Student: The target is an HPr-rel-A system PqqD family protein from Burkholderiales, possibly a single domain: MAHWQLNELAVLHWRQWQDEWVIFDESSGQTLVADALMAASLMALEEGALSLTELEAQVRDDLQWPASEMLAPRIVTGLEFLSGLGLVRAENP

The starting nanobody, numbered sequentially, is: QVQLVESGGGLVQAGGSLRLSCAASGFTSNILNTAWYRQAPGKEREWVAAILSGSGITRYADSVKGRFTISRDNAKNTVYLQMNSLKPEDTAVYYCNVKSVVSPRRSASYWGQGTQVTVSA

Backbone model:
């Protein structure tokens, strides 16, 4: 099962802008606007690499997302976006 | 200093309505999610509803769906819980909970002191 992780060089700076986050990565010089779901995902990965199952559990707890409601596809969509920016990657164990 | 202040609780007859407010102040970092919990005497604290920052996606416990509505007024930094068609089993202390980013790698959970809701038969 793949583990997701931040790019090892990433250094993220977080600022709230209205209802969203502006996140600046020092290593790439990129700035992105993130909603709470993407922000929670990135914050969880700053603690270390996680499988999708582990990441989902952490994000579900952080956002009080009901167990009866799907969350994983939303997380995967965000991870794929971040992967396209080079901020995260999937790695097989 | 971070503070959450709940208000709007009270005594109401079954079938009535109340609106709870959770006013947040002192947050210099990002709020991810605001939720309402409740605790009835002799029972465990249970999650009731939540609203996600940014998108505003709402989630509800099955026991309150269709009767309760959570909303946010960003200008006032306040989250509301509109409680309609109240039942005696809704009697509880209602707590506001905020999950916030406190550093690039950490979140923290903050709780208000609670507001009592009592629904008489």
């Amino acid at each position: 099962m793949a583990h997701w992780q931040l790019n090892e060089l990433a250094v993220l700076h977080w600022r709230q802008w209205q209802d969203e986050w502006v996140i600046f990565d020092e290593s790439s010089g990129q700035t992105l606007v993130a909603d709470a779901l993407m922000a929670a995902s990135l914050m969880a990965l700053e603690e270390g690499a996680l499988s999708l199952t582990e990441l989902e559990a952490q994000v579900r707890d952080d956002l009080q997302w009901p167990a009866s409601e799907m969350l994983a596809p939303r997380i995967v969509t965000g991870l794929e976006f971040l992967s396209g920016l080079g901020l995260v990657r999937a790695e097989n164990p | 200093q971070v503070q959450l202040v709940e208000s709007g609780g009270g005594l109401v007859q079954a079938g009535g309505s109340l609106r709870l407010s959770c006013a947040a102040s002192g947050f210099t970092s990002n709020i991810l999610n605001t939720a309402w919990y409740r605790q009835a005497p002799g029972k465990e604290r249970e999650w009731v509803a939540a609203i996600l920052s940014g998108s505003g996606i709402t989630r509800y416990a099955d026991s309150v769906k269709g009767r309760f509505t959570i909303s946010r007024d960003n200008a006032k930094n306040t989250v509301y819980l509109q409680m309609n068609s109240l039942k005696p089993e809704d009697t509880a202390v209602y707590y506001c909970n905020v999950k916030s980013v406190v550093s690039p790698r950490r979140s923290a959970s903050y709780w208000g002191q609670g507001t009592q809701v009592t629904v008489s038969a």

Tutor: All structures and binding outcomes here are computed predictions, not measurements.

Student: If we swap in I31V, in the binder's CDR1, does its predicted hold change?

Tutor: Not really. The model places neither version with confidence, so the starting design remains the template.

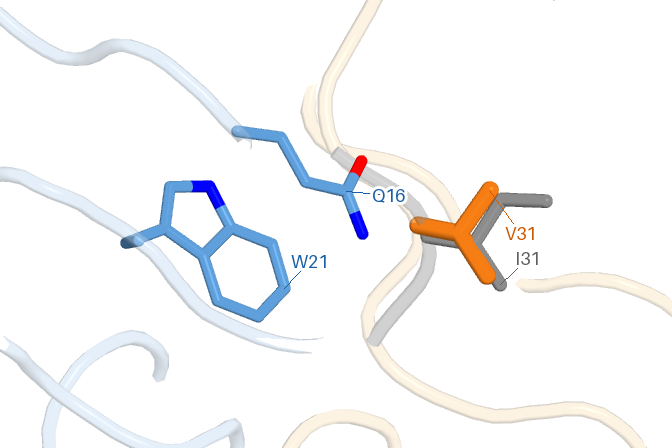
I31V near target Gln16 and Trp21, with the old side chain gray, the new orange and target residues blue. Throughout, dashed lines are the polar contacts of just the one model drawn; the text goes by what most predictions agree on, which may be fewer bonds.

Student: Is it a worse binder after G54S and R59E, in CDR2?

Tutor: Yes, it is predicted to bind worse. With placement still uncertain, contacts cannot explain why.

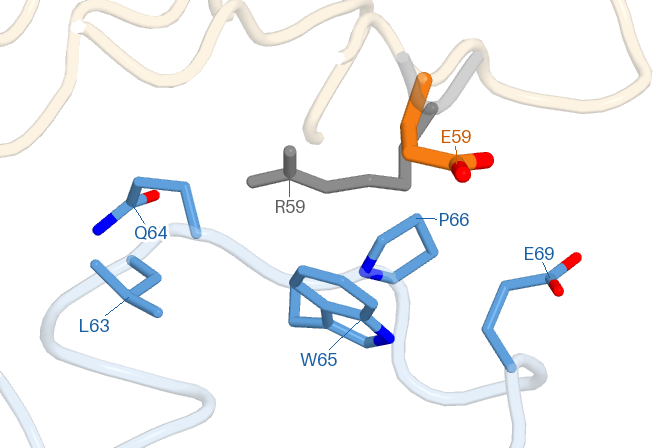
R59E near target Trp65, Pro66 and Glu69.

Student: Is binding diminished by G54D with P104I, in CDR3?

Tutor: Yes, predicted binding is diminished, again without a dependable pose to interpret.

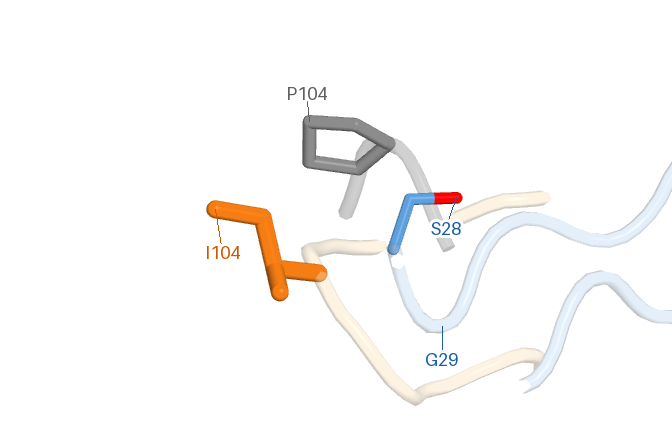
P104I near target Ser28 and Gly29, with the old binder laid onto the new pose.

Student: Do S53T in CDR2 and R106K in CDR3 alter the hold?

Tutor: The expected hold is much as before. Both substitutions are conservative, and neither settles the binder's position.

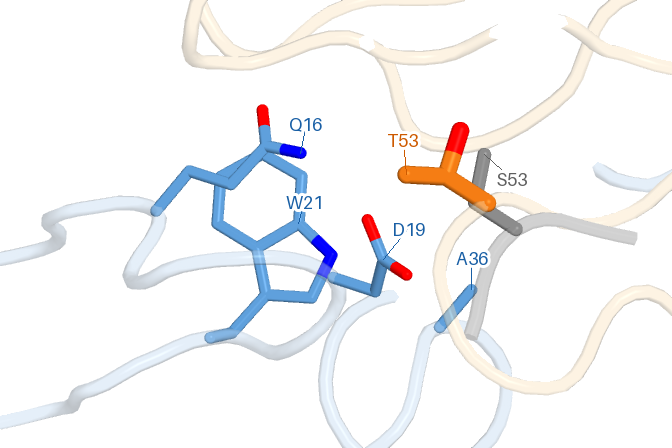
S53T near target Asp19, Trp21 and Ala36.

Student: Do N30G in CDR1 and R59F in CDR2 make a worse binder?

Tutor: No, it is predicted to bind far better, and becomes the template. A credible pose emerges: Phe59 packs against target Trp65, Pro66 and Glu69, while Gly30 grazes target Gln16 and Trp21. An aromatic ring plausibly suits the tryptophan and proline, and glycine needs little room, but their contributions cannot be separated.

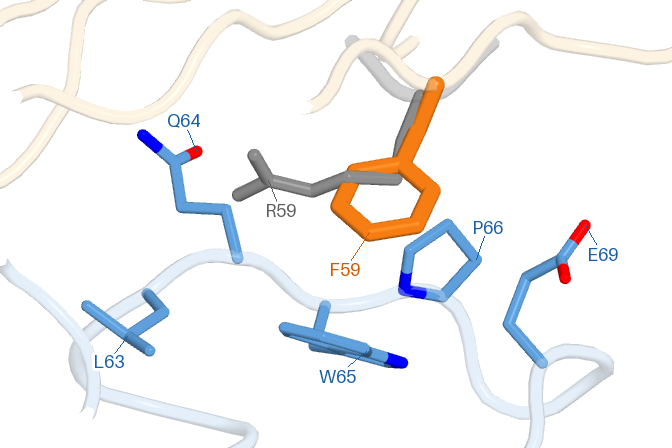
R59F near target Trp65, Pro66 and Glu69.

Student: In CDR3, Pro104 brushes target Trp14, Met43 and Glu46, while Ser107 packs against Met43 and hydrogen-bonds to Asp62. Do P104W and S107G diminish binding?

Tutor: Yes, in the prediction. Trp104 finds no lasting contact, Gly107 only skims Met43 and Asp62, and binder Arg105 leaves target Glu46. Losing serine's hydroxyl or proline's rigidity may unsettle the loop.

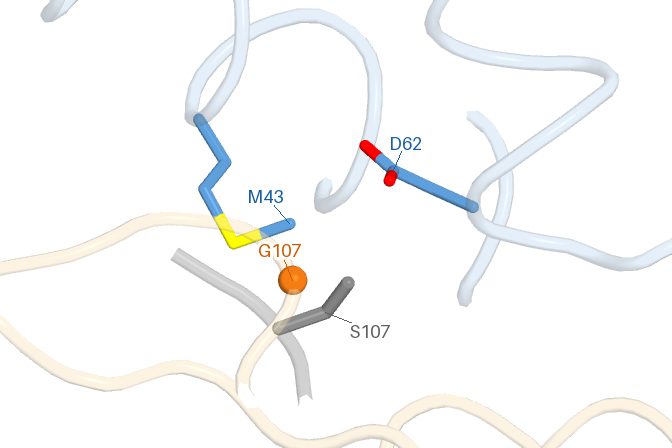
S107G near target Met43 and Asp62.

Student: Ile31's backbone hydrogen-bonds to target Gln16, and Arg106 grazes target Met43. Do I31L and R106Q change the hold?

Tutor: Yes, the modelled hold weakens. Gln106 still grazes Met43, but Leu31 loses the bond and only brushes target Trp21. Binder Asn33 also loses its bond to target Asp62's backbone, suggesting that CDR1 shifts.

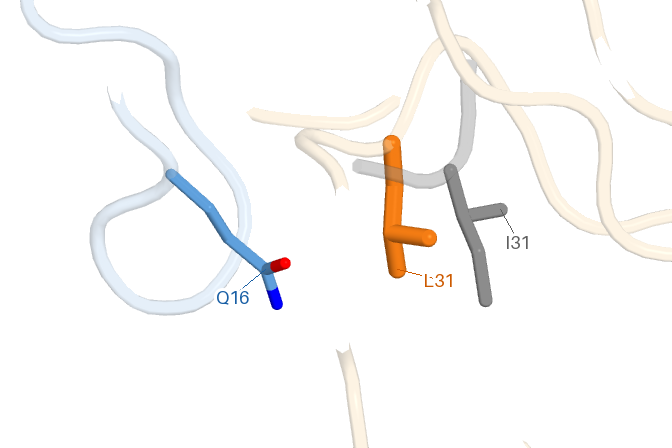
I31L near target Gln16.

Student: Thr34, in CDR1, has no regular contact with the target. Does T34M make a worse binder?

Tutor: No, predicted binding is about the same. Methionine also stays clear of the target, and the template keeps threonine.

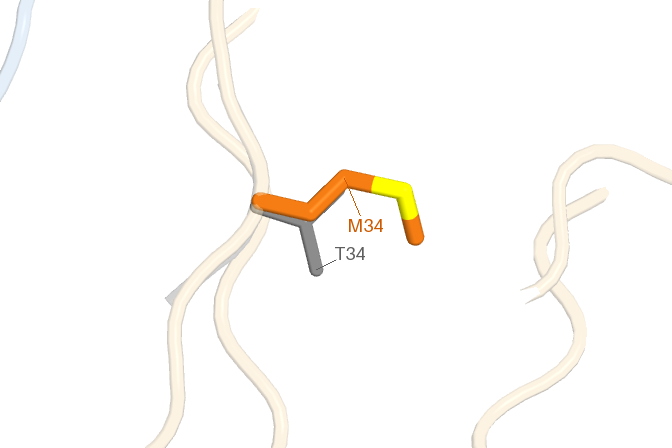
T34M, with no target residue close enough to draw.

Student: Phe59 rests on target Trp65, Pro66 and Glu69, and Ser107 bonds to target Asp62. Is binding diminished with F59R and S107T?

Tutor: Yes, computed binding falls. Arg59 still packs against Trp65 and Pro66 and bonds to target Leu63's backbone, while binder Lys65 gains a salt bridge to Glu69. However, Thr107 meets Met43 and Asp62 without a hydrogen bond, and the binder's Asn33 and Arg105 lose their links to Asp62 and Glu46. The new polar contacts apparently fail to compensate, though either substitution could be responsible.

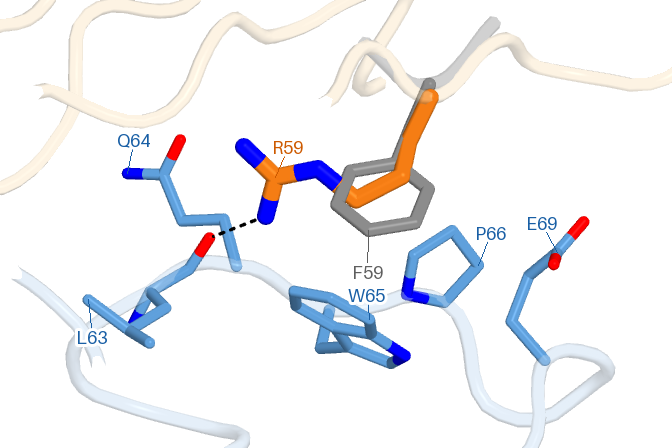
F59R near target Leu63, Trp65, Pro66 and Glu69.

Student: Neither Thr34 nor CDR3's Ser109 steadily touches the target. Does T34M with S109A change the hold?

Tutor: Yes, it is predicted to hold better, and this becomes the template. Neither new residue engages the target, and binder Ile31 and Arg72 lose their bonds to target Gln16 and Asp19, so contacts do not explain the gain. Since T34M alone was neutral, S109A seems to matter, alone or in partnership with it.

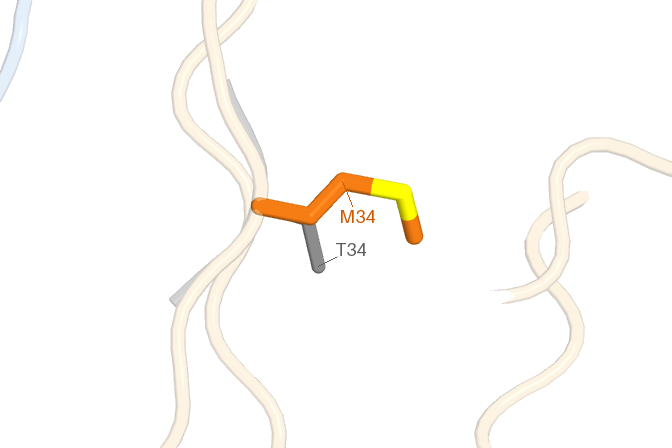
T34M, with no target residue within drawing range.

Student: Gly30 lies lightly against target Gln16 and Trp21. Is the binder worse after G30H?

Tutor: Yes, far worse by prediction. His30 packs against target Arg15, Gln16 and Trp21, but binder Ser29 loses its backbone bond to Trp21, Leu32 leaves target Ala36, and Ser53 leaves target Asp19. The added bulk probably displaces these neighbors.

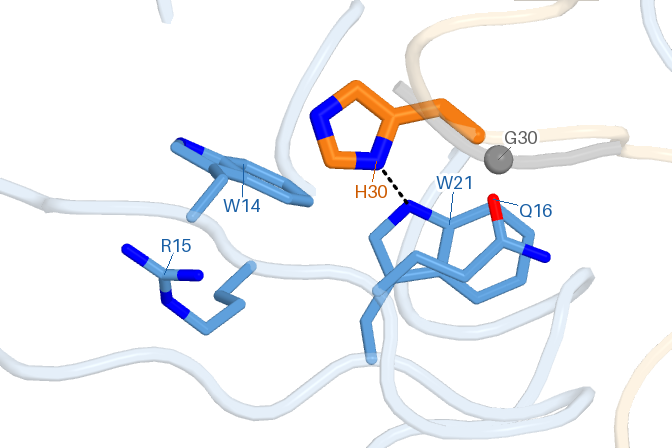
G30H near target Arg15, Gln16 and Trp21.

Student: Arg105 packs against target Glu46 and Glu47. Is binding diminished by R105N together with G30R, beside target Trp21?

Tutor: Yes, predicted binding drops sharply, and the pose becomes unreliable. Crowding at position 30 and removing a positive charge beside the glutamates are both plausible causes.

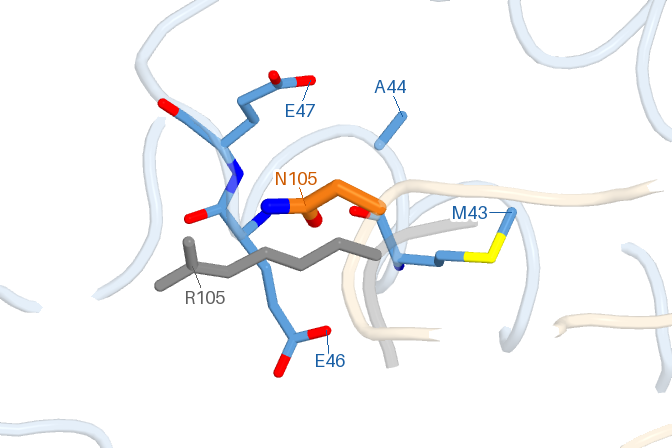
R105N near target Met43, Glu46 and Glu47.

Student: Leu52, in CDR2, sits against target Leu63 and Trp65. Does L52F change the hold?

Tutor: Yes, the predicted hold is far stronger, giving a new template. Phe52 keeps those partners and reaches target Pro66, while binder Ile57 gains packing against Trp65. The larger ring likely covers this hydrophobic patch more fully, outweighing binder Asn33's lost contacts with target Asp62, Leu63 and Gln64.

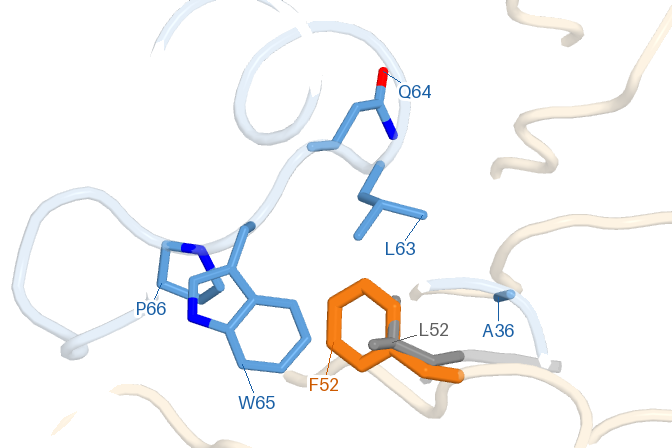
L52F near target Leu63, Trp65 and Pro66.

Student: Arg106 only skims target Met43. Does R106Y make a worse binder?

Tutor: No, it is expected to bind about the same. Tyrosine skims Met43 too, suggesting a peripheral position. The template keeps arginine.

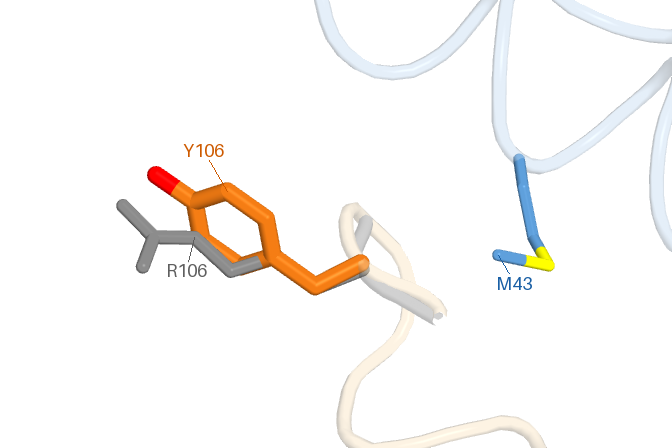
R106Y near target Met43.

Student: Lys99, in CDR3, hydrogen-bonds to the backbone of target Asp61 and Asp62, and packs against Asp62 and Gln64. Does K99H diminish binding?

Tutor: Yes, greatly in the model, which can no longer place the binder reliably. Lysine's long, positive side chain suits backbone oxygens in this acidic stretch. Histidine, shorter and mostly neutral, probably cannot replace it.

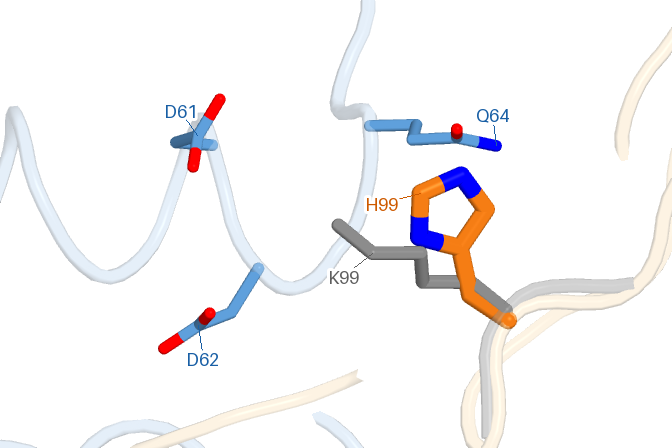
K99H near target Asp61, Asp62 and Gln64, with the variant laid onto the earlier design's pose.

Student: Gly30 brushes target Gln16 and Trp21. Arg105 now salt-bridges to target Glu46, bonds to its backbone and packs against Glu47. Do G30L and R105N alter the hold?

Tutor: Yes, much of the predicted hold is lost. Leu30 makes a backbone bond to Gln16 and packs against target Glu20 and Trp21, and binder Val101 reaches target Met43. Yet binder Ser29 and Leu32 lose Trp21, and Asn105 retains only Glu47. Both crowding and the missing salt bridge may contribute.

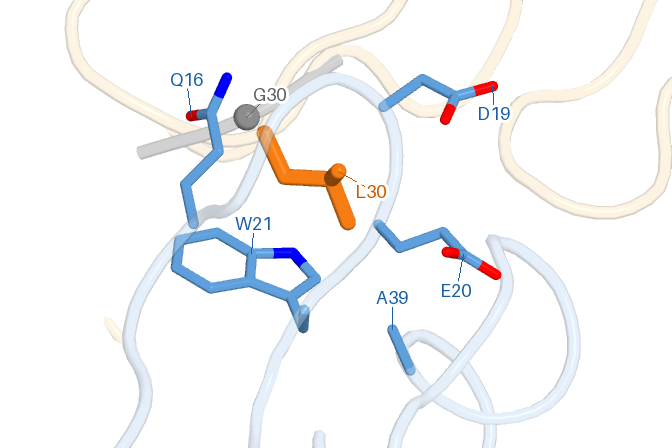
G30L near target Gln16, Glu20 and Trp21.

Student: Leu32, in CDR1, packs against target Trp21, Ala36 and Leu63, and CDR3's Val101 also meets Trp21. Is the binder worse after L32I and V101S?

Tutor: Yes, it is predicted to bind far worse, with no trustworthy pose. Isoleucine branches closer to the backbone and serine is small and polar, so either could spoil the packing around Trp21.

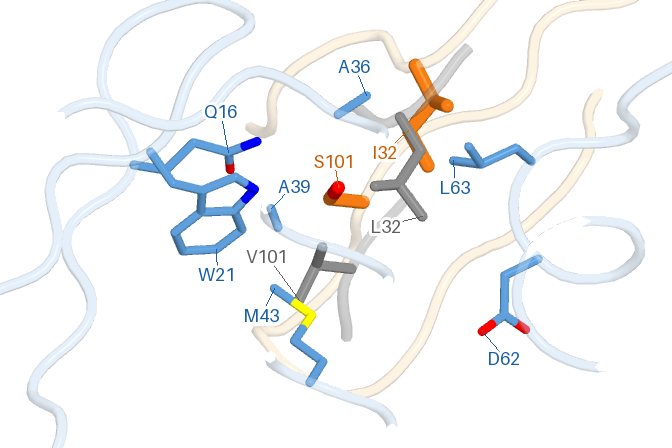
L32I and V101S near target Trp21, Ala36 and Leu63.

Student: Which design is best overall?

Tutor: The template carrying N30G, T34M, L52F, R59F and S109A, predicted to bind far better than the start through a confidently modelled interface: QVQLVESGGGLVQAGGSLRLSCAASGFTSGILNMAWYRQAPGKEREWVAAIFSGSGITFYADSVKGRFTISRDNAKNTVYLQMNSLKPEDTAVYYCNVKSVVSPRRSAAYWGQGTQVTVSA

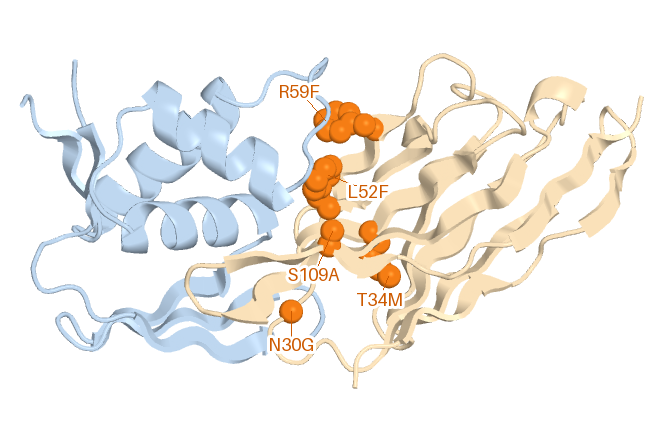
The final complex, with the target pale blue, the binder pale orange and side chains that differ from the start as orange spheres.

Student: What does this target want from a binder?

Tutor: The predictions favor hydrophobic coverage of target Leu63, Trp65 and Pro66, led by binder Phe52 and Phe59 with support from Trp47 and Ile57. Around target Trp21, they favor nonpolar Leu32 and Val101, Ser29's backbone bond, and glycine at binder position 30.

The target's acidic helical stretches suit long, positive side chains: Lys99 at Asp61 and Asp62, and Arg105 at Glu46 and Glu47. Binder Ser107 adds a hydroxyl for Asp62. Further modelled hydrogen bonds link binder Gly54 and Asn74 to Asp19, Ser53 to Ala36, Asn33 to Leu63, and Asn97 to Gln64.

The predictions argue most directly against histidine at binder positions 30 and 99. Paired substitutions also caution against other bulky residues at 30, losing the charge at 105 or the serine at 107, and reshaping the side chains at 32 and 101.